User: A tryptophan sits in a loop at the binding site of my target, a LytTR family DNA-binding domain-containing protein from Pseudomonas. The binder is an antibody Fv.

Target: MDGITCTKGRGKPQQLPLSAFCYFKADSKYVVGFDDGGQEYLMGHLTTLKTLKDAHPELVATHRSYLAARPITAVEKAWGGGLFAKGDNFQIPISRRYAPAIRALARQN

Starting design: VH: EVQLVESGGGLVQPGGSLRLSCAASGFTFSRYYMHWVRQAPGKGLEWVAATYPSDGSTTYADSVKGRFTISADTSKNTAYLQMNSLRAEDTAVYYCARALGASPLYLAYWGQGTLVTVSS VL: DIQMTQSPSSLSASVGDRVTITCRASQSIGNFLAWYQQKPGKAPKLLIYSASNLQSGVPSRFSGSRSGTDFTLTISSLQPEDFATYYCQQSYSDSTFGQGTKVEIK

Computed backbone of the complex, before any changes:
Amino acid sequence: MDGITCTKGRGKPQQLPLSAFCYFKADSKYVVGFDDGGQEYLMGHLTTLKTLKDAHPELVATHRSYLAARPITAVEKAWGGGLFAKGDNFQIPISRRYAPAIRALARQN
Amino acid sequence: EVQLVESGGGLVQPGGSLRLSCAASGFTFSRYYMHWVRQAPGKGLEWVAATYPSDGSTTYADSVKGRFTISADTSKNTAYLQMNSLRAEDTAVYYCARALGASPLYLAYWGQGTLVTVSS
Amino acid sequence: DIQMTQSPSSLSASVGDRVTITCRASQSIGNFLAWYQQKPGKAPKLLIYSASNLQSGVPSRFSGSRSGTDFTLTISSLQPEDFATYYCQQSYSDSTFGQGTKVEIK
Repeated sequence: MDGITCTKGRGKPQQLPLSAFCYFKADSKYVVGFDDGGQEYLMGHLTTLKTLKDAHPELVATHRSYLAARPITAVEKAWGGGLFAKGDNFQIPISRRYAPAIRALARQN
Repeated sequence: EVQLVESGGGLVQPGGSLRLSCAASGFTFSRYYMHWVRQAPGKGLEWVAATYPSDGSTTYADSVKGRFTISADTSKNTAYLQMNSLRAEDTAVYYCARALGASPLYLAYWGQGTLVTVSS
Repeated sequence: DIQMTQSPSSLSASVGDRVTITCRASQSIGNFLAWYQQKPGKAPKLLIYSASNLQSGVPSRFSGSRSGTDFTLTISSLQPEDFATYYCQQSYSDSTFGQGTKVEIK
């Protein structure tokens, strides 16, 4: 019922539960959701990271272009020296603005 | 369909330079990490470098730091590996690979490789 | 630097055998481990990602598991086309491959 409307490739719109996604990324004027297997799903034209986070408060912003959809359990430098938020099946960047909050979350998880 | 095609391999003398290219198609190039992995004849796989074309970030294995430079040109959907100060131990087949998703993780798609031979 | 130690370095088995290959990480890497198959003259092929997730198009006889820093690739019933070298790869911090396991079919 609480599905997220998205499109895989040239396919038709479908509904997937939030649990299908590891993270979301803003890419130009679109938002893309990624599942465990790296499959990308395009969100609707009116969807932003803000509208997603408003609808799903459990999502965690790590970067102006990223929301984590799964628990963050570690924060470490990797992949070129930037900070990455890590959880099961994902590593996404953390911008300087978000780092203190994400570190605190990782300690709690 | 995702396709990766490496080119630019060949014979080069020690101390020389060579640039490899990886032409990519079938996906949004800027959205995925690109990797180089090499394999010396009869040996195992060795990760070399990764780049994120969207922001130009790069990371390297210790064995190539300071000698190799990975880069990407999003207007040409192409990743590059500039190899300088080549040594005999750099002789290998060089593969480009794309990460499974927008994280740098898991190499889901591979090219067929290009051979670099460093020999006098 | 995270070291990945694979064992055995080679093995011989018959069609239908259960084959087990292990990989040990020098530190905790969570589930950030993948398994690859490589046949002679070919590029590697991703089999398992995130320790236990089967990549699309990979036969269900392949499976992966984790116990702490020990990871196992299992082929439940070896087939002739499974003759190959298998590699593990950590992606917790940058990337490191194990040294490989060559599987020969008798």

How do the two meet?

Reply: Every structure and binding change here is a computational prediction, not an observation. Numbering runs sequentially along each chain; HC and LC mark the binder's heavy and light chains.

That tryptophan, target W79, lies against HC H35, A50, T59 and P104. HC R31 and Y32 reach target F34 and E40, CDR-H3 hydrogen-bonds to target Y23 and Q91, and the light chain covers target K86 and Q91.

User: Does the first candidate, LC D94G, impair binding?

Reply: Yes, predicted binding is severely impaired. The CDR-L3 aspartate hydrogen-bonds to the backbone of target W79, whereas the glycine version cannot be placed reliably. Glycine may make the loop too flexible, though there are no new contacts to judge by. The starting sequence remains the working design.

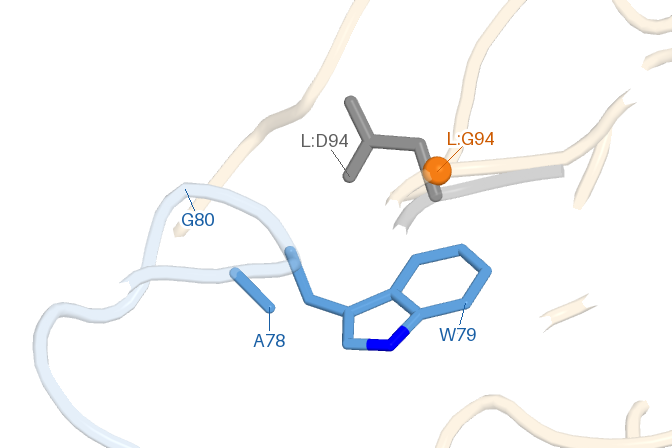
LC D94G near target A78, W79 and G80, with the old side chain gray, the new one orange and target residues blue. In every panel, a dashed line is a polar contact in that particular model; the text counts only contacts that most of the models share.

User: What does HC G101A do to affinity?

Reply: It reduces predicted affinity, so glycine stays. This CDR-H3 glycine grazes target Y23, F34 and G38. Alanine makes no lasting contact, HC R31 loses its packing on target F34 and E40, and HC Y52 loses its hydrogen bond to target Y66. Even a methyl group may shift the fit.

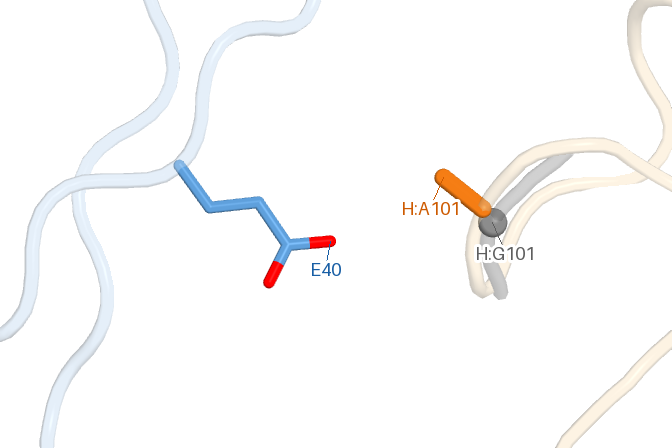
HC G101A and target E40, with the old binder laid onto the new pose.

User: Say whether HC G101D raises binding.

Reply: It doesn't; it lowers modelled binding sharply and is dropped. Glycine's light contacts give way to an uncertain pose. Together with alanine, this suggests that the position lacks room for a side chain or needs glycine's backbone freedom.

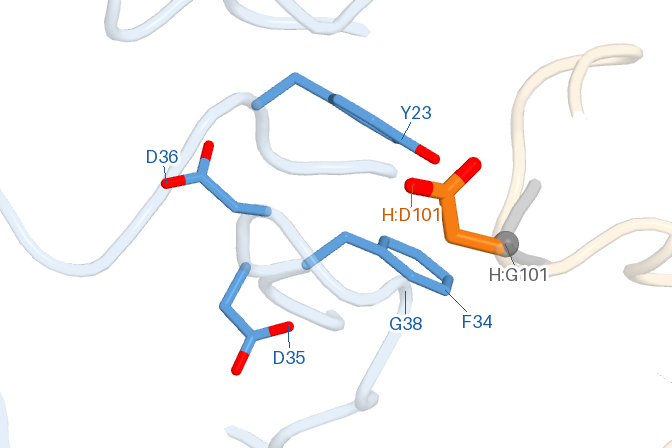
HC G101D laid onto the earlier design's pose, near target Y23, F34, D35, D36 and G38.

User: Does LC N53R impair binding?

Reply: No, it improves predicted binding and enters the working design. The CDR-L2 asparagine only brushes target D36 and N89. Arginine forms salt bridges with target D36 and D88, despite the like charge of target R70 nearby, although LC Y49 loses its hydrogen bond to target G37. The benefit could come from length as much as charge.

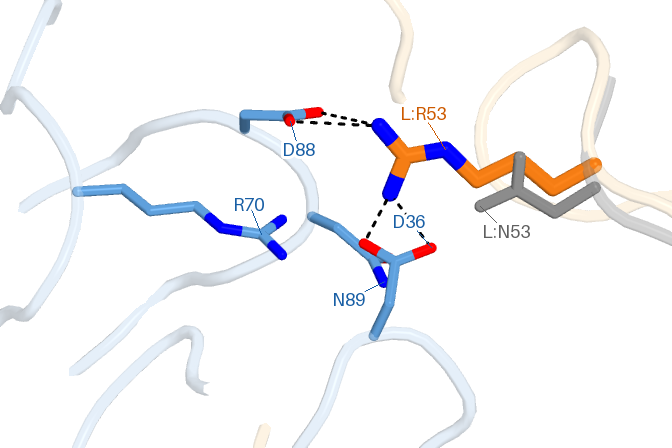
LC N53R among target D36, R70, D88 and N89.

User: What do LC S50G and LC D94Q together do to affinity?

Reply: They raise computed affinity, and both are kept. LC S50 skims target D88 and N89, while glycine skims only N89. At LC 94, glutamine gives up the hydrogen bond to target W79 for a faint touch, so that bond appears dispensable. These contacts don't explain the gain, and neither replacement can be credited alone.

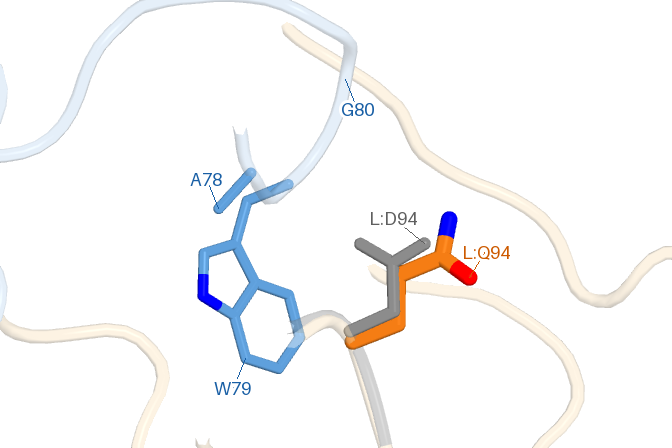
LC D94Q beside target A78, W79 and G80.

User: Say whether LC Y92N raises binding.

Reply: It does in the prediction, and it is carried forward. Tyrosine rests against target E76 and K86 and hydrogen-bonds to E76. Asparagine leaves E76, keeps the backbone bonds to target K86 and Q91, and adds a side-chain bond to K86. Next door, LC S91 settles against target W79 and LC S93 pairs with its backbone. The smaller residue may let CDR-L3 sit closer.

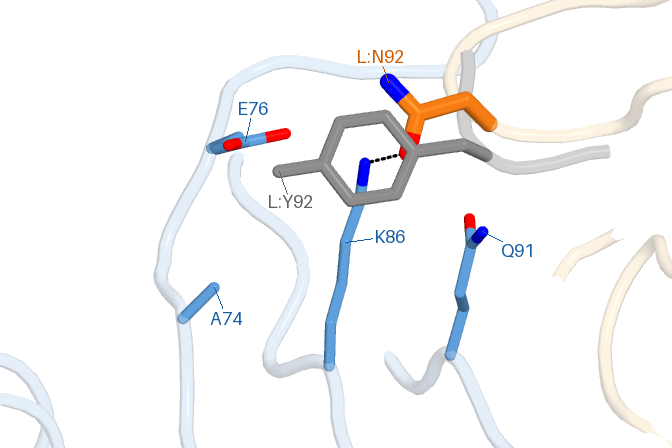
LC Y92N with target A74, E76, K86 and Q91.

User: Does the candidate combining HC Y32Q and LC R53N impair binding?

Reply: Yes, predicted binding falls steeply, and neither is kept. Glutamine preserves tyrosine's hydrogen bond to target E40 but loses the aromatic packing on target F34. Asparagine no longer reaches target D36 or D88. Undoing the earlier arginine gain probably contributes, but the share of each replacement is unknown.

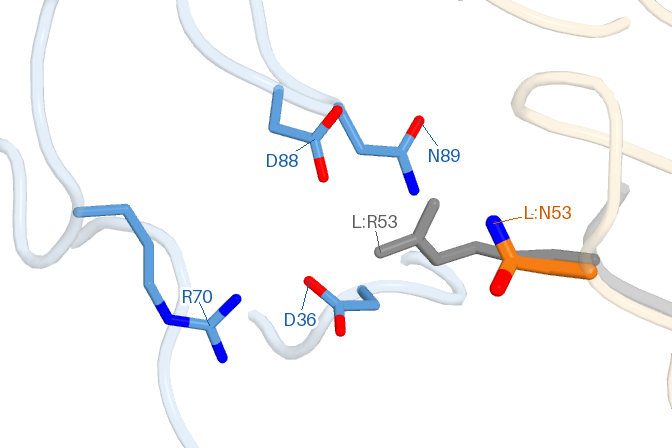
LC R53N near target D36, R70, D88 and N89.

User: What does HC T59H do to affinity?

Reply: It reduces modelled affinity, so threonine stays. This CDR-H2 residue lies against target W79 and hydrogen-bonds to the backbone of target G80. Histidine contacts target W79 and F84, but HC S103 loses its bonds to target Y23 and Q91. The bulkier ring may gain local contact at the expense of CDR-H3.

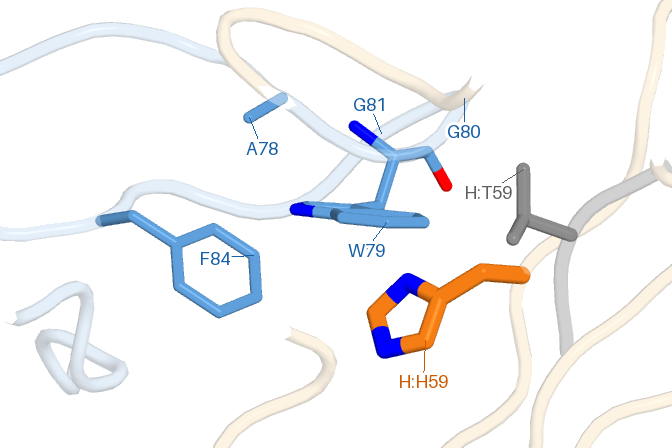
HC T59H beside target A78, W79, G80, G81 and F84.

User: Say whether HC Y52D raises binding.

Reply: It does, as computed, and joins the working design. Tyrosine leans on target K25 and hydrogen-bonds to target Y66; aspartate hardly meets either. New hydrogen bonds appear elsewhere: HC R31 to target K25, HC Y106 to target N89, and LC N31 to target D88. A small acidic residue near the lysine may let the whole binder settle better.

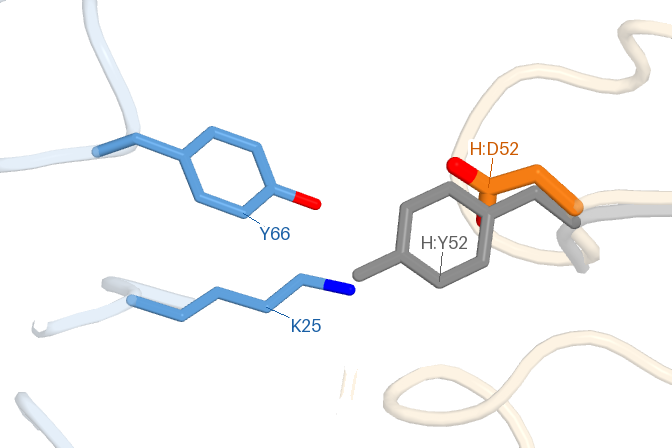
HC Y52D with target K25 and Y66.

User: Does LC R53K impair binding?

Reply: No; predicted binding is left about intact, and arginine stays. Lysine holds the salt bridge to target D36 but lets go of target D88 and N89, suggesting that bridging both aspartates is unnecessary.

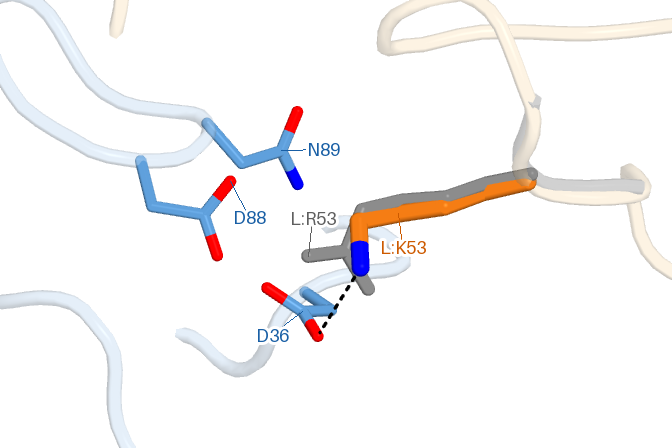
LC R53K near target D36, D88 and N89.

User: What does LC F32E do to affinity?

Reply: It reduces predicted affinity and is set aside. The CDR-L1 phenylalanine covers target K86 and Q91. Glutamate hydrogen-bonds to Q91 but forms no salt bridge with K86, and LC N92 and S93 lose side-chain bonds to that lysine. The ring may hold it in place for those neighbours.

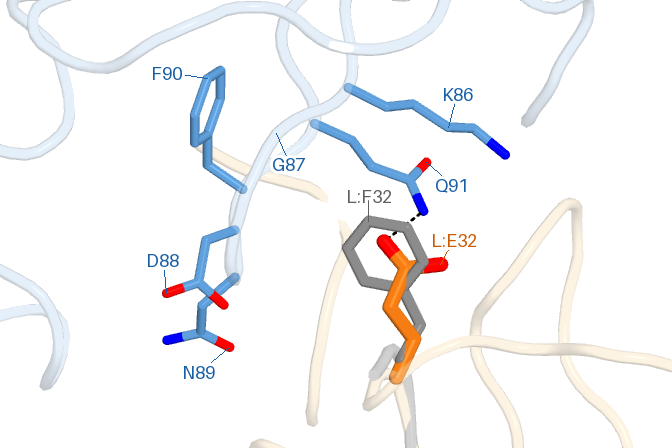
LC F32E alongside target K86, G87, D88, N89, F90 and Q91.

User: Say whether LC S93K raises binding.

Reply: It doesn't; modelled binding is essentially flat, so serine remains. Lysine trades a hydrogen bond to target K86 for packing against target E76. Contact with target A78 and the backbone pairing with target W79 survive, which may explain the tolerance.

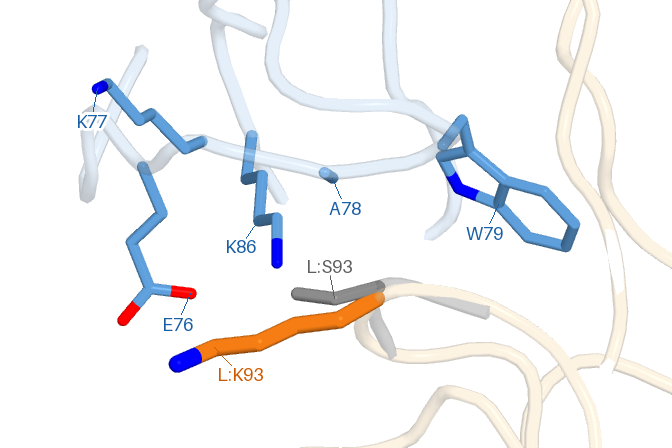
LC S93K with target E76, K77, A78, W79 and K86.

User: Does HC R31W impair binding?

Reply: No; predicted binding is about the same, and the working design keeps arginine. Its CDR-H1 salt bridges to target D27 and E40 give way to a hydrogen bond with D27 and broader packing across target V32, E40 and L42. HC D52 also gains a salt bridge to target K25. Gains and losses seem to cancel.

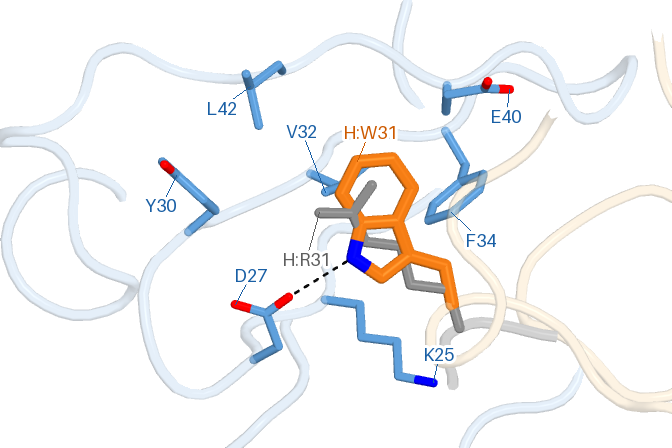
HC R31W among target K25, D27, Y30, V32, F34, E40 and L42.

User: What does HC L105Q do to affinity?

Reply: It leaves computed affinity roughly alone and isn't adopted. The CDR-H3 leucine rests on target F90 and Q91, while glutamine hydrogen-bonds to Q91 and LC N92 loses its backbone bond there. The new polar contact may offset what is lost.

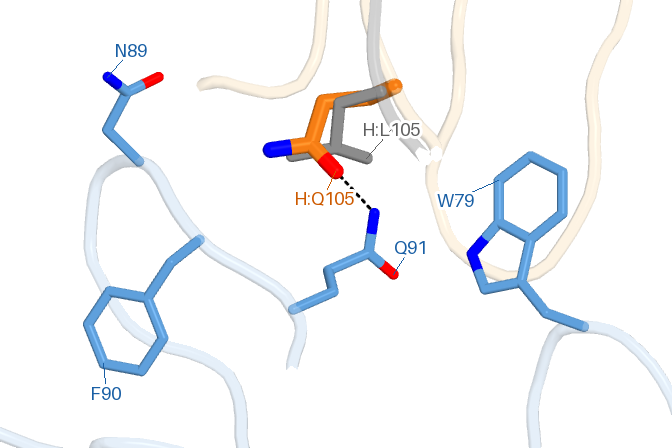
HC L105Q near target W79, N89, F90 and Q91.

User: Say whether HC T58V with LC R53M raises binding.

Reply: It doesn't; this candidate's predicted binding is about level, and neither replacement is kept. Threonine and valine both just skirt target W79 and G80. Methionine gives up arginine's salt bridges and only grazes target D36. The contacts don't explain why that costs so little. Length may matter more than charge at LC 53, or valine may compensate.

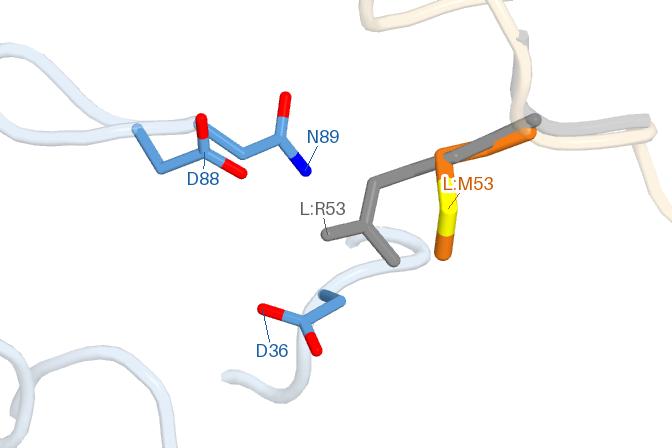
LC R53M beside target D36, D88 and N89.

User: Which design comes out best overall?

Reply: The one carrying HC Y52D and LC S50G, N53R, Y92N and D94Q. It is predicted to bind far better than the start, with a confidently modelled interface.

Final design: VH: EVQLVESGGGLVQPGGSLRLSCAASGFTFSRYYMHWVRQAPGKGLEWVAATDPSDGSTTYADSVKGRFTISADTSKNTAYLQMNSLRAEDTAVYYCARALGASPLYLAYWGQGTLVTVSS VL: DIQMTQSPSSLSASVGDRVTITCRASQSIGNFLAWYQQKPGKAPKLLIYGASRLQSGVPSRFSGSRSGTDFTLTISSLQPEDFATYYCQQSNSQSTFGQGTKVEIK

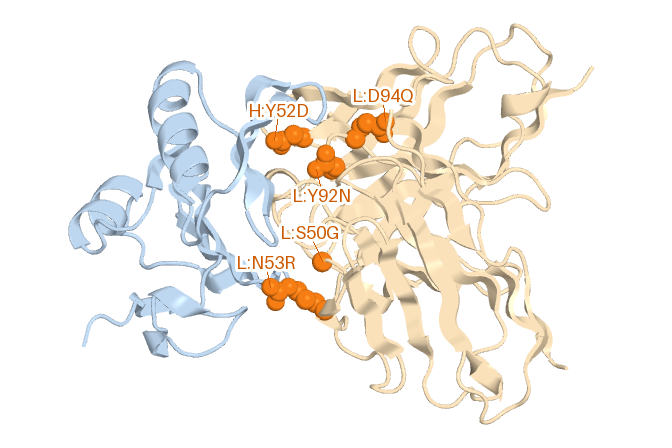
The whole final complex, with the target pale blue, the binder pale orange and side chains that differ from the start as orange spheres.

User: What does this target want from a binder?

Reply: The predictions favor surrounding target W79 with HC H35, A50, T59 and P104, while LC S93 pairs with its backbone. HC A102 and S103 anchor target Y23, and HC Y32 spans target F34 and E40. Around target K86 and Q91, they favor an aromatic ring at LC 32 and a small amide at LC 92. They also prefer aspartate to tyrosine at HC 52, and a long side chain, arginine or lysine, at LC 53 facing target D36. LC G50 and Q94 are supported only as a pair.

HC 31, HC 105 and LC 93 each tolerate a different chemistry that supplies alternative contacts. The predictions argue against adding a side chain at HC 101, glycine at LC 94, histidine at HC 59, glutamate at LC 32, and removing the HC 32 ring while shortening LC 53.